The target is 7,8-dihydroneopterin aldolase from Alphaproteobacteria, an enzyme of folate biosynthesis. The binding site centers on a short helix and extends over neighboring strands and loops, mixing charged side chains with hydrophobic patches.

Target sequence: MKTEIIIRNLRIHGYHGLKEAEKALGQIFEVDITCDMHTDVPPRDVMEDTVCYGEICDLVVSVSENEVFNLIETLAERIASAIFASFPPIQKVRVEIRKPRAPIRHIVNHVGIAIERDRHG

The binder is an antibody Fv, and its starting sequences are: VH: QVQLQQSGPRLVRPSQTLSLTCAISGDSVDAERTVWSWIRQSPSRGLEWLGRTLYTYGWRNDYAVSVKSRITVNPDTSRNQFTLQLNSVTPEDTALYYCARLVLQPDLALSYYWGQGTLVTVSS VL: QSALTQPASVSGSPGQSITISCTGTSSDVGLGDSASWYQQHPDKAPKVLLYDVSERASGVSSRFSGSKSGNTASLTISGLQAEDQADYHCSSYARNGDYVFGGGTKLTVL

Modelled complex:
């Protein structure tokens, strides 16, 4: 059985960005994460047989808090790598990071990036 | 016009807690796109950033690694001020202490304002 | 032992240009565009001159300019004036989230 773990719009505060305003003030980043994994069929209704999405959220916050990145692409790659390292059942990760309050002169709802990684690709 | 009024004791004994207050007029301590900081200056170490507080979907505090175990910065919206507490002080904490405001303006320019400083001596 | 290295002093004559260097690492001055410069006259709080390497703060003369190459930021003051005699500090955000300063440079105008 193929299971998809879905986290939508995890809001994290971080100081990521090239500019001093971003590093000084920080901003809220909106993060979507989708993790694909294979589970045994039938499931045993135990936590050992799955991955806790709360722990994935904690990991994302930890990655963002432990280091300041210039580019949100780099943050997304580090999140994906940390997920693979910490949760062996996960085989594919998609990470999308949005800046709804990016300090740019254009009027947009947000700017952002998305990456998708396979564990072995 | 924003004004920063610093207050607190000028002499603190070793092992005690250093407490300083920065009262704000002309702006709110929970204002958007605004960060409030403590910085100190000594002849031997120059300028040292100690920490910051800001309000963005809740209060955020960050502290310099060198003082992280001893420092607290507390915003207070009811008094419109923010405080510095530095525990277990030694004579090496003798310095001129500044509070400071940084604002990202609507035109994306940064606006900086530093208070005049409070000299704190740590001595027996 | 400041995080960023500046010369202890520089001097110049009125009308000349001088440059003050600020050297850090790839984890601070070399990280993004967050290098800043402050001017400090005796018994005064520091006043920001430049942020984001080269952006002048409001009201700062175009005689002050900034640049960065690798892990070294530079402040250039052209057309030196007597009022430019002060201490100058550089700063940068670091990868660990700290805000770090240089040791400062005393500028003397002769």

Residues are numbered sequentially along each chain, and binder residues are labeled heavy or light. Every structure here, like every gain, loss or tie, is computed rather than measured.

## Trial 1: heavy R33N + Y57D

Binding after heavy R33N + Y57D is predicted to be about the same. In CDR-H1, heavy Arg33 sits near the like charge of target Arg101, whereas neutral asparagine only grazes that residue and target Leu25. In CDR-H2, heavy Tyr57 hydrogen bonds to target Arg11 and rests against both it and target Ile28. Aspartate keeps only the isoleucine contact.

Relieved repulsion may offset the lost contacts, or neither swap may matter much. The starting design remains the running best.

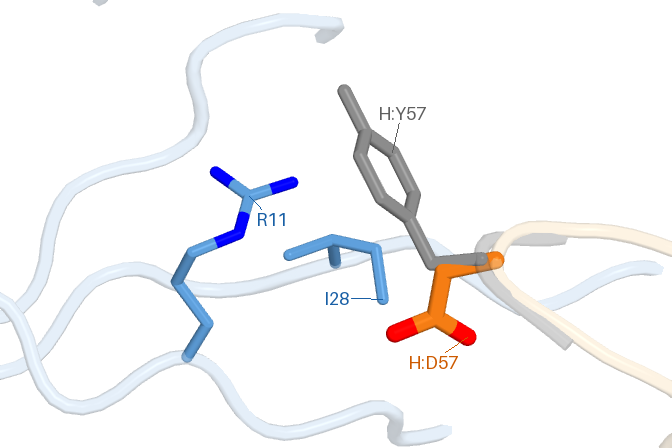
Heavy Y57D, with the old side chain in gray, the new one in orange, and target Arg11 and Ile28 in blue. Each close-up shows one of several predicted models, with close polar atoms joined by dashes; the text follows the consensus of the predictions, so the two can differ.

## Trial 2: heavy R60H

Heavy R60H vs. the running best: the advantage in predicted binding goes to the variant. Both arginine and histidine lie against target His13 from this CDR-H2 position, but the neighbors adjust. Heavy Leu54 picks up target Tyr15 and heavy Thr56 picks up target Ile28, while heavy Tyr57 stops packing against target Arg11.

A compact ring may let the loop settle better than a long, charged side chain does. The swap is carried forward.

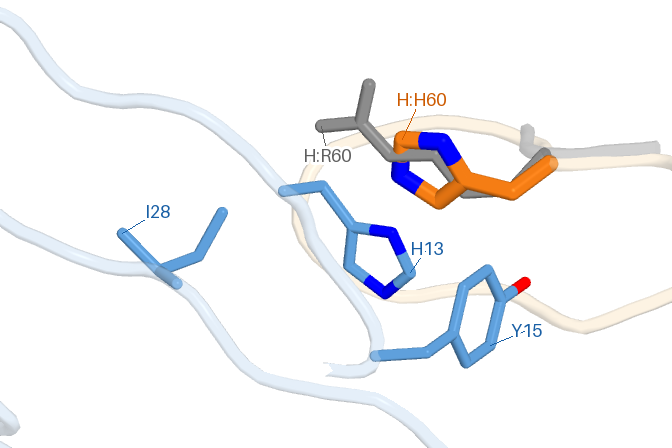
Heavy R60H beside target His13, Tyr15 and Ile28.

## Trial 3: heavy L108K

After heavy L108K, the predicted affinity for the target is about the same. Heavy Leu108, in CDR-H3, leans on target Pro103 and Ile104, while lysine finds no lasting partner. Leucine suits that hydrophobic patch, yet the contact apparently contributes little. The running best keeps leucine.

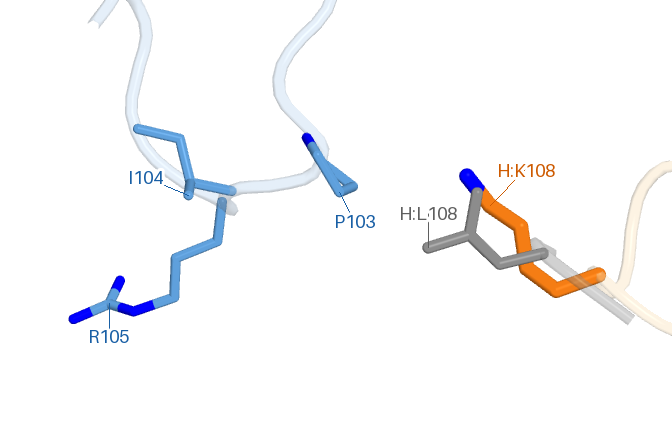
Heavy L108K near target Pro103, Ile104 and Arg105.

## Trial 4: heavy R52S + Y112P

With heavy R52S + Y112P on the binder, predicted affinity falls far below the running best. Heavy Arg52, in CDR-H2, lies against target Tyr15 and hydrogen bonds to the backbone of target Lys23 and Ala24. Heavy Tyr112, in CDR-H3, hydrogen bonds to target Glu20.

The variant cannot be placed reliably on the target, so its contacts are unknown. Serine lacks arginine's reach, and proline removes a hydroxyl and may distort the loop. Either could be responsible, and both are dropped.

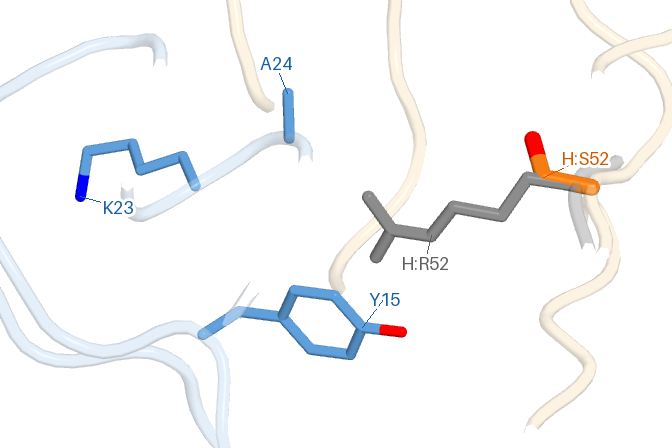
Heavy R52S, with the variant laid onto the earlier design's pose, near target Tyr15, Lys23 and Ala24.

## Trial 5: heavy L108G

Binding after heavy L108G is expected to be essentially unchanged. Glycine removes the side chain altogether, and the packing against target Pro103 and Ile104 goes with it. Together with the lysine result, this suggests a dispensable contact. The running best stays as it is.

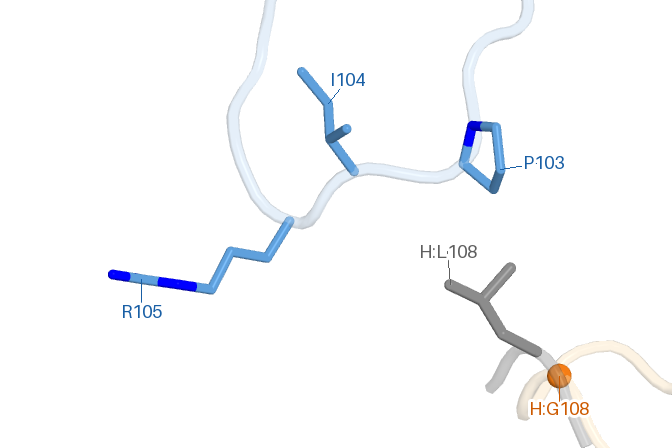
Heavy L108G alongside target Pro103, Ile104 and Arg105.

## Trial 6: heavy R52Q + Y112N

Heavy R52Q + Y112N vs. the running best: a large advantage in predicted binding to the running best. Both new side chains can form hydrogen bonds, but the variant has no trustworthy placement.

Glutamine lacks the charge and length that heavy Arg52 brings to the backbone of target Lys23 and Ala24. Asparagine may be too short to replace heavy Tyr112 at target Glu20. Polarity alone seems insufficient for at least one of these positions, and neither swap is kept.

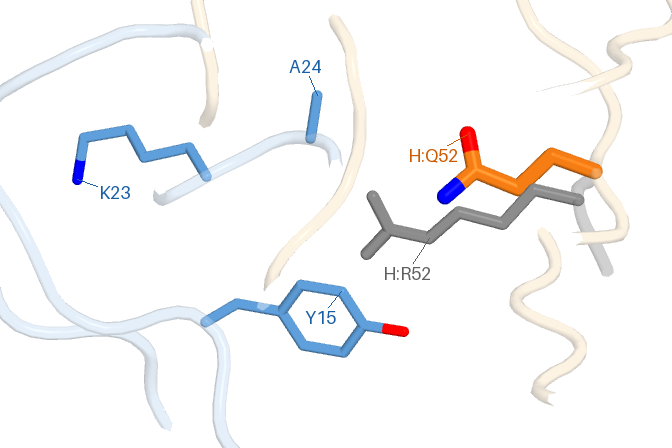
Heavy R52Q with target Tyr15, Lys23 and Ala24.

## Trial 7: heavy R52Y + light Y93D

After heavy R52Y + light Y93D, the computed affinity is far lower. Light Tyr93, in CDR-L3, covers target Glu20, Lys23 and Ala24. Aspartate would shrink that cover and bring negative charge near the glutamate, while tyrosine may be unable to reproduce the backbone hydrogen bonds of heavy Arg52.

The variant's position is too uncertain to check either idea, and it is set aside. Losing heavy Arg52 is common to this trial and trials 4 and 6, but a second swap always clouds the blame.

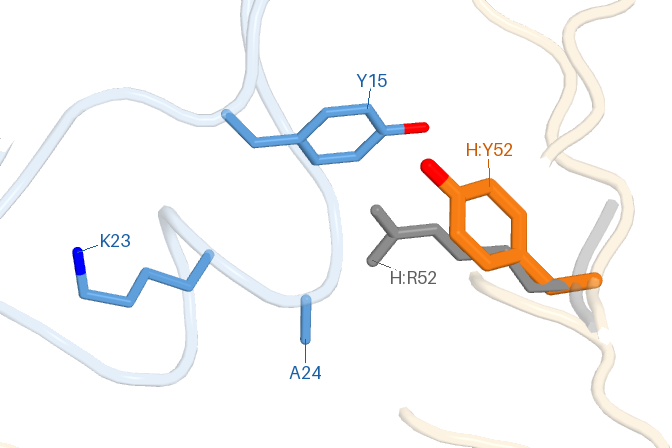
Heavy R52Y, with the variant laid onto the earlier design's pose, beside target Tyr15, Lys23 and Ala24.

## Trial 8: light Y93I

With light Y93I on the binder, predicted affinity roughly matches the running best. Isoleucine keeps tyrosine's contact with target Lys23 but gives up target Glu20 and Ala24. Meanwhile, light Tyr99 packs against and hydrogen bonds to target Glu20, and heavy Leu108 reaches target Arg105. These additions may make up for the smaller side chain. The swap is not adopted.

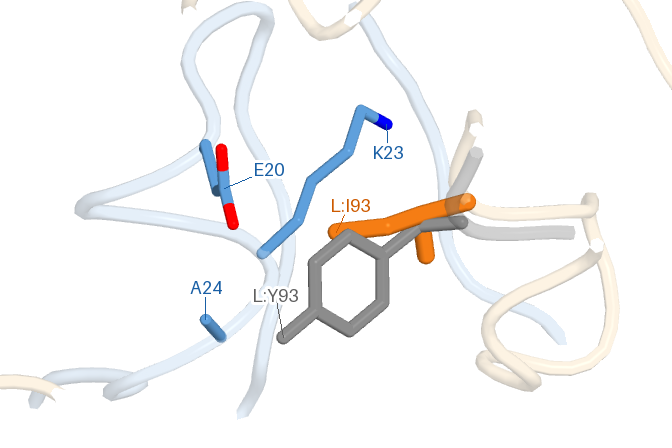
Light Y93I near target Glu20, Lys23 and Ala24.

## Trial 9: light Y93H

Binding after light Y93H is predicted to be stronger. Histidine preserves tyrosine's packing against target Glu20, Lys23 and Ala24 and adds a hydrogen bond to the glutamate. A flat ring with a well-placed donor plausibly suits both the helix surface and its carboxylate.

Elsewhere, light Asp52 no longer sits close to the like charge of target Glu20, and heavy Leu108 meets target Arg105. Hydrogen bonds are lost from light Ser36 to target Glu20 and from heavy Arg52 to the backbone of target Ala24. Light His93 joins the running best.

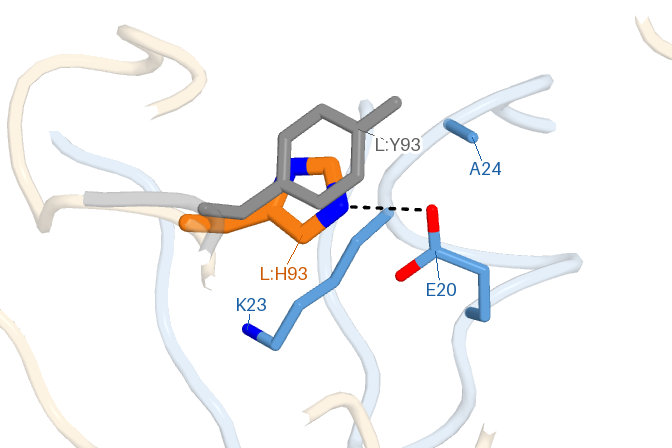
Light Y93H beside target Glu20, Lys23 and Ala24.

## Trial 10: light D33L

Light D33L vs. the running best: roughly a tie in predicted binding. In CDR-L1, light Asp33 touches target Leu18, shares a backbone hydrogen bond with it, and forms a salt bridge with target Lys19. Leucine maintains none of this. Exposed polar contacts compete with water, which may explain why losing them costs so little. Aspartate stays.

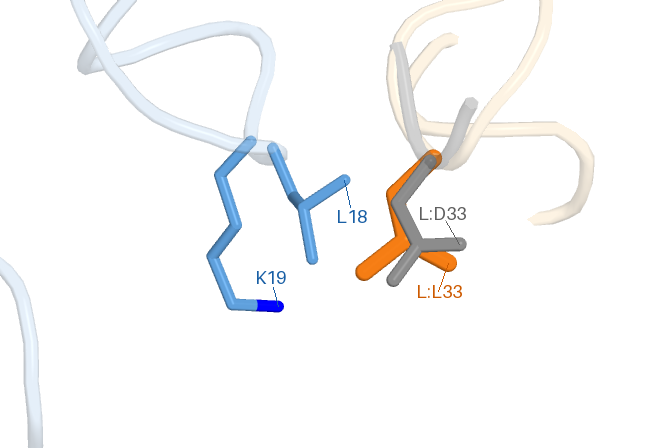
Light D33L with target Leu18 and Lys19.

## Trial 11: heavy L54R

After heavy L54R, the modelled affinity is lower. Heavy Leu54, in CDR-H2, nestles among target His13, Tyr15 and Leu25. Arginine adds hydrogen bonds to target His13 and the backbone of target Leu25 and Gly26, but loses the tyrosine contact. Heavy Val35 and Leu104 also let go of target Leu25, although heavy Leu102 picks it up.

The new bonds probably cannot repay the cost of disturbed packing and a charge in hydrophobic surroundings. Leucine is retained.

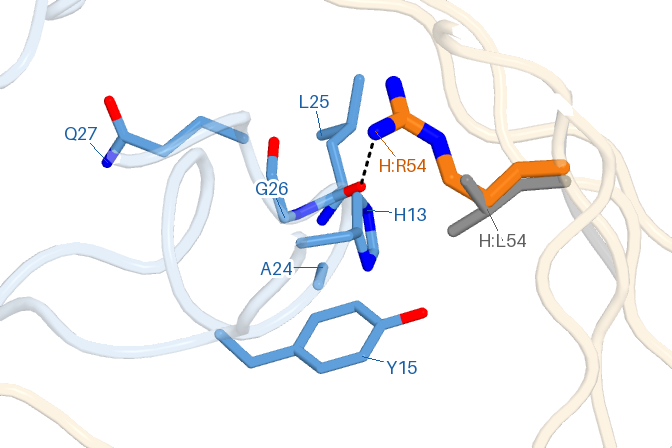
Heavy L54R among target His13, Tyr15, Ala24, Leu25, Gly26 and Gln27.

## Trial 12: light D33I

With light D33I on the binder, expected affinity is about level with the running best. Like leucine, isoleucine gives up aspartate's contacts with target Leu18 and Lys19 and makes no stable replacements. This again suggests that the position adds little net benefit. The running best is unchanged.

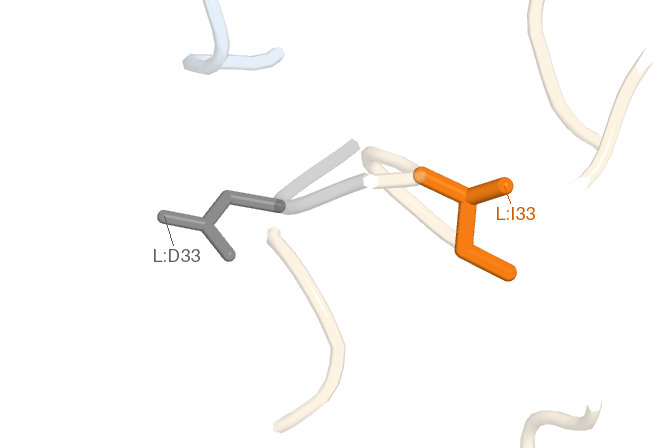
Light D33I, with the old binder laid onto the new pose and no target residue close enough to draw.

## Trial 13: heavy Y57E + V103A

Binding after heavy Y57E + V103A is predicted to be stronger. In the running best, heavy Tyr57 touches only target Ile28. Glutamate keeps that contact and forms a salt bridge with target Arg11, which the shorter aspartate did not make in trial 1. At heavy position 103, in CDR-H3, neither valine nor alanine steadily engages the target.

Heavy Arg33 also gains a hydrogen bond to the backbone of target Arg101, while heavy Arg52 loses its bond to the backbone of target Lys23 and heavy Leu104 leaves target Leu25. The salt bridge is an appealing explanation, but alanine could help indirectly through loop shape. Both swaps are carried forward.

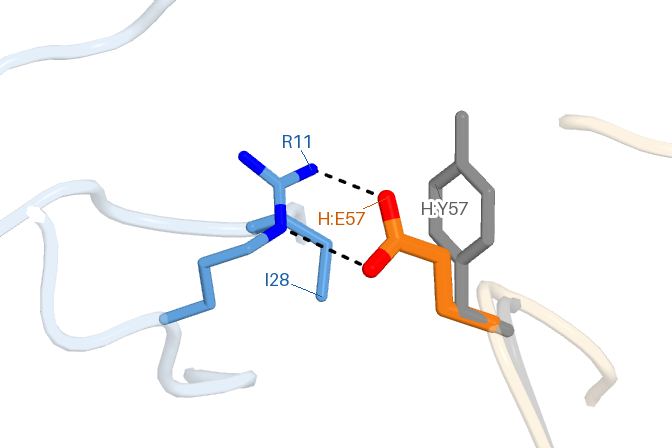
Heavy Y57E beside target Arg11 and Ile28.

## Trial 14: light S36Y

Light S36Y vs. the running best: predicted binding favors the running best. Light Ser36, in CDR-L1, now only brushes target Glu20, whereas tyrosine packs against it and donates a hydrogen bond. These contacts do not explain the decline, though the larger ring might crowd its neighbors. Serine stays.

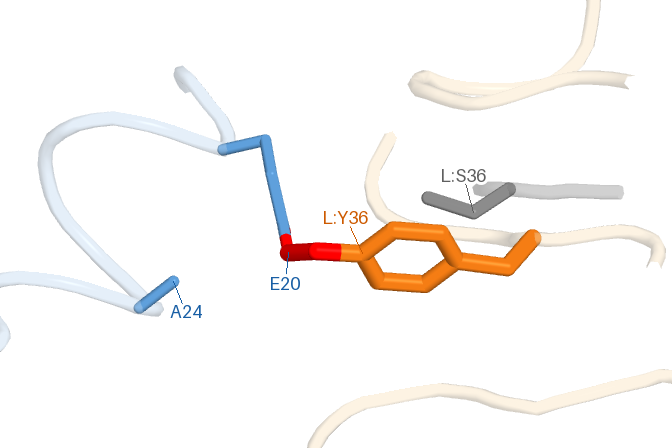
Light S36Y near target Glu20 and Ala24.

## What this target wants

The best design in the series carries heavy Y57E + R60H + V103A and light Y93H, and is predicted to bind far better than the start.

Final sequences: VH: QVQLQQSGPRLVRPSQTLSLTCAISGDSVDAERTVWSWIRQSPSRGLEWLGRTLYTEGWHNDYAVSVKSRITVNPDTSRNQFTLQLNSVTPEDTALYYCARLALQPDLALSYYWGQGTLVTVSS VL: QSALTQPASVSGSPGQSITISCTGTSSDVGLGDSASWYQQHPDKAPKVLLYDVSERASGVSSRFSGSKSGNTASLTISGLQAEDQADYHCSSHARNGDYVFGGGTKLTVL

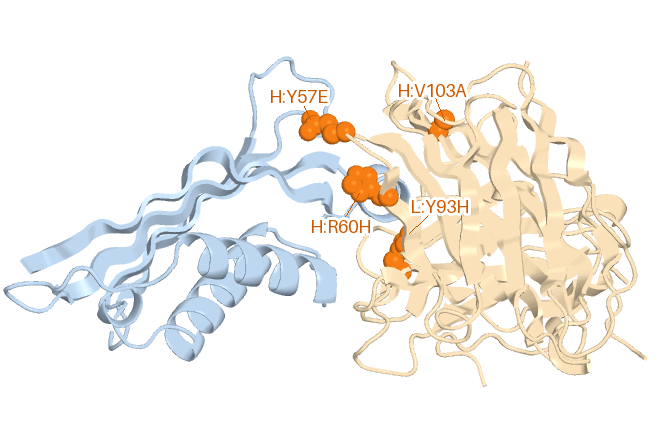
The whole final complex, with the target in pale blue, the binder in pale orange, and side chains that differ from the start as orange spheres.

Along the target's strands, the predictions favor a compact histidine at heavy 60 against target His13, and a hydrophobic leucine at heavy 54 that also reaches target Tyr15 and Leu25. They favor glutamate at heavy 57, long enough to pair with target Arg11, though it is tested only alongside heavy Ala103. On the helix, they prefer histidine at light 93, which both packs and hydrogen bonds to target Glu20, with a small side chain at light 36.

Heavy Arg52, which ends up packing against and hydrogen bonding to target Tyr15, is prudent to keep, since every paired swap that removes it fares far worse. Heavy 108 and light 33 tolerate the replacements tried. The predictions argue against arginine at heavy 54 and a bulky ring at light 36, even though each offers extra hydrogen bonding.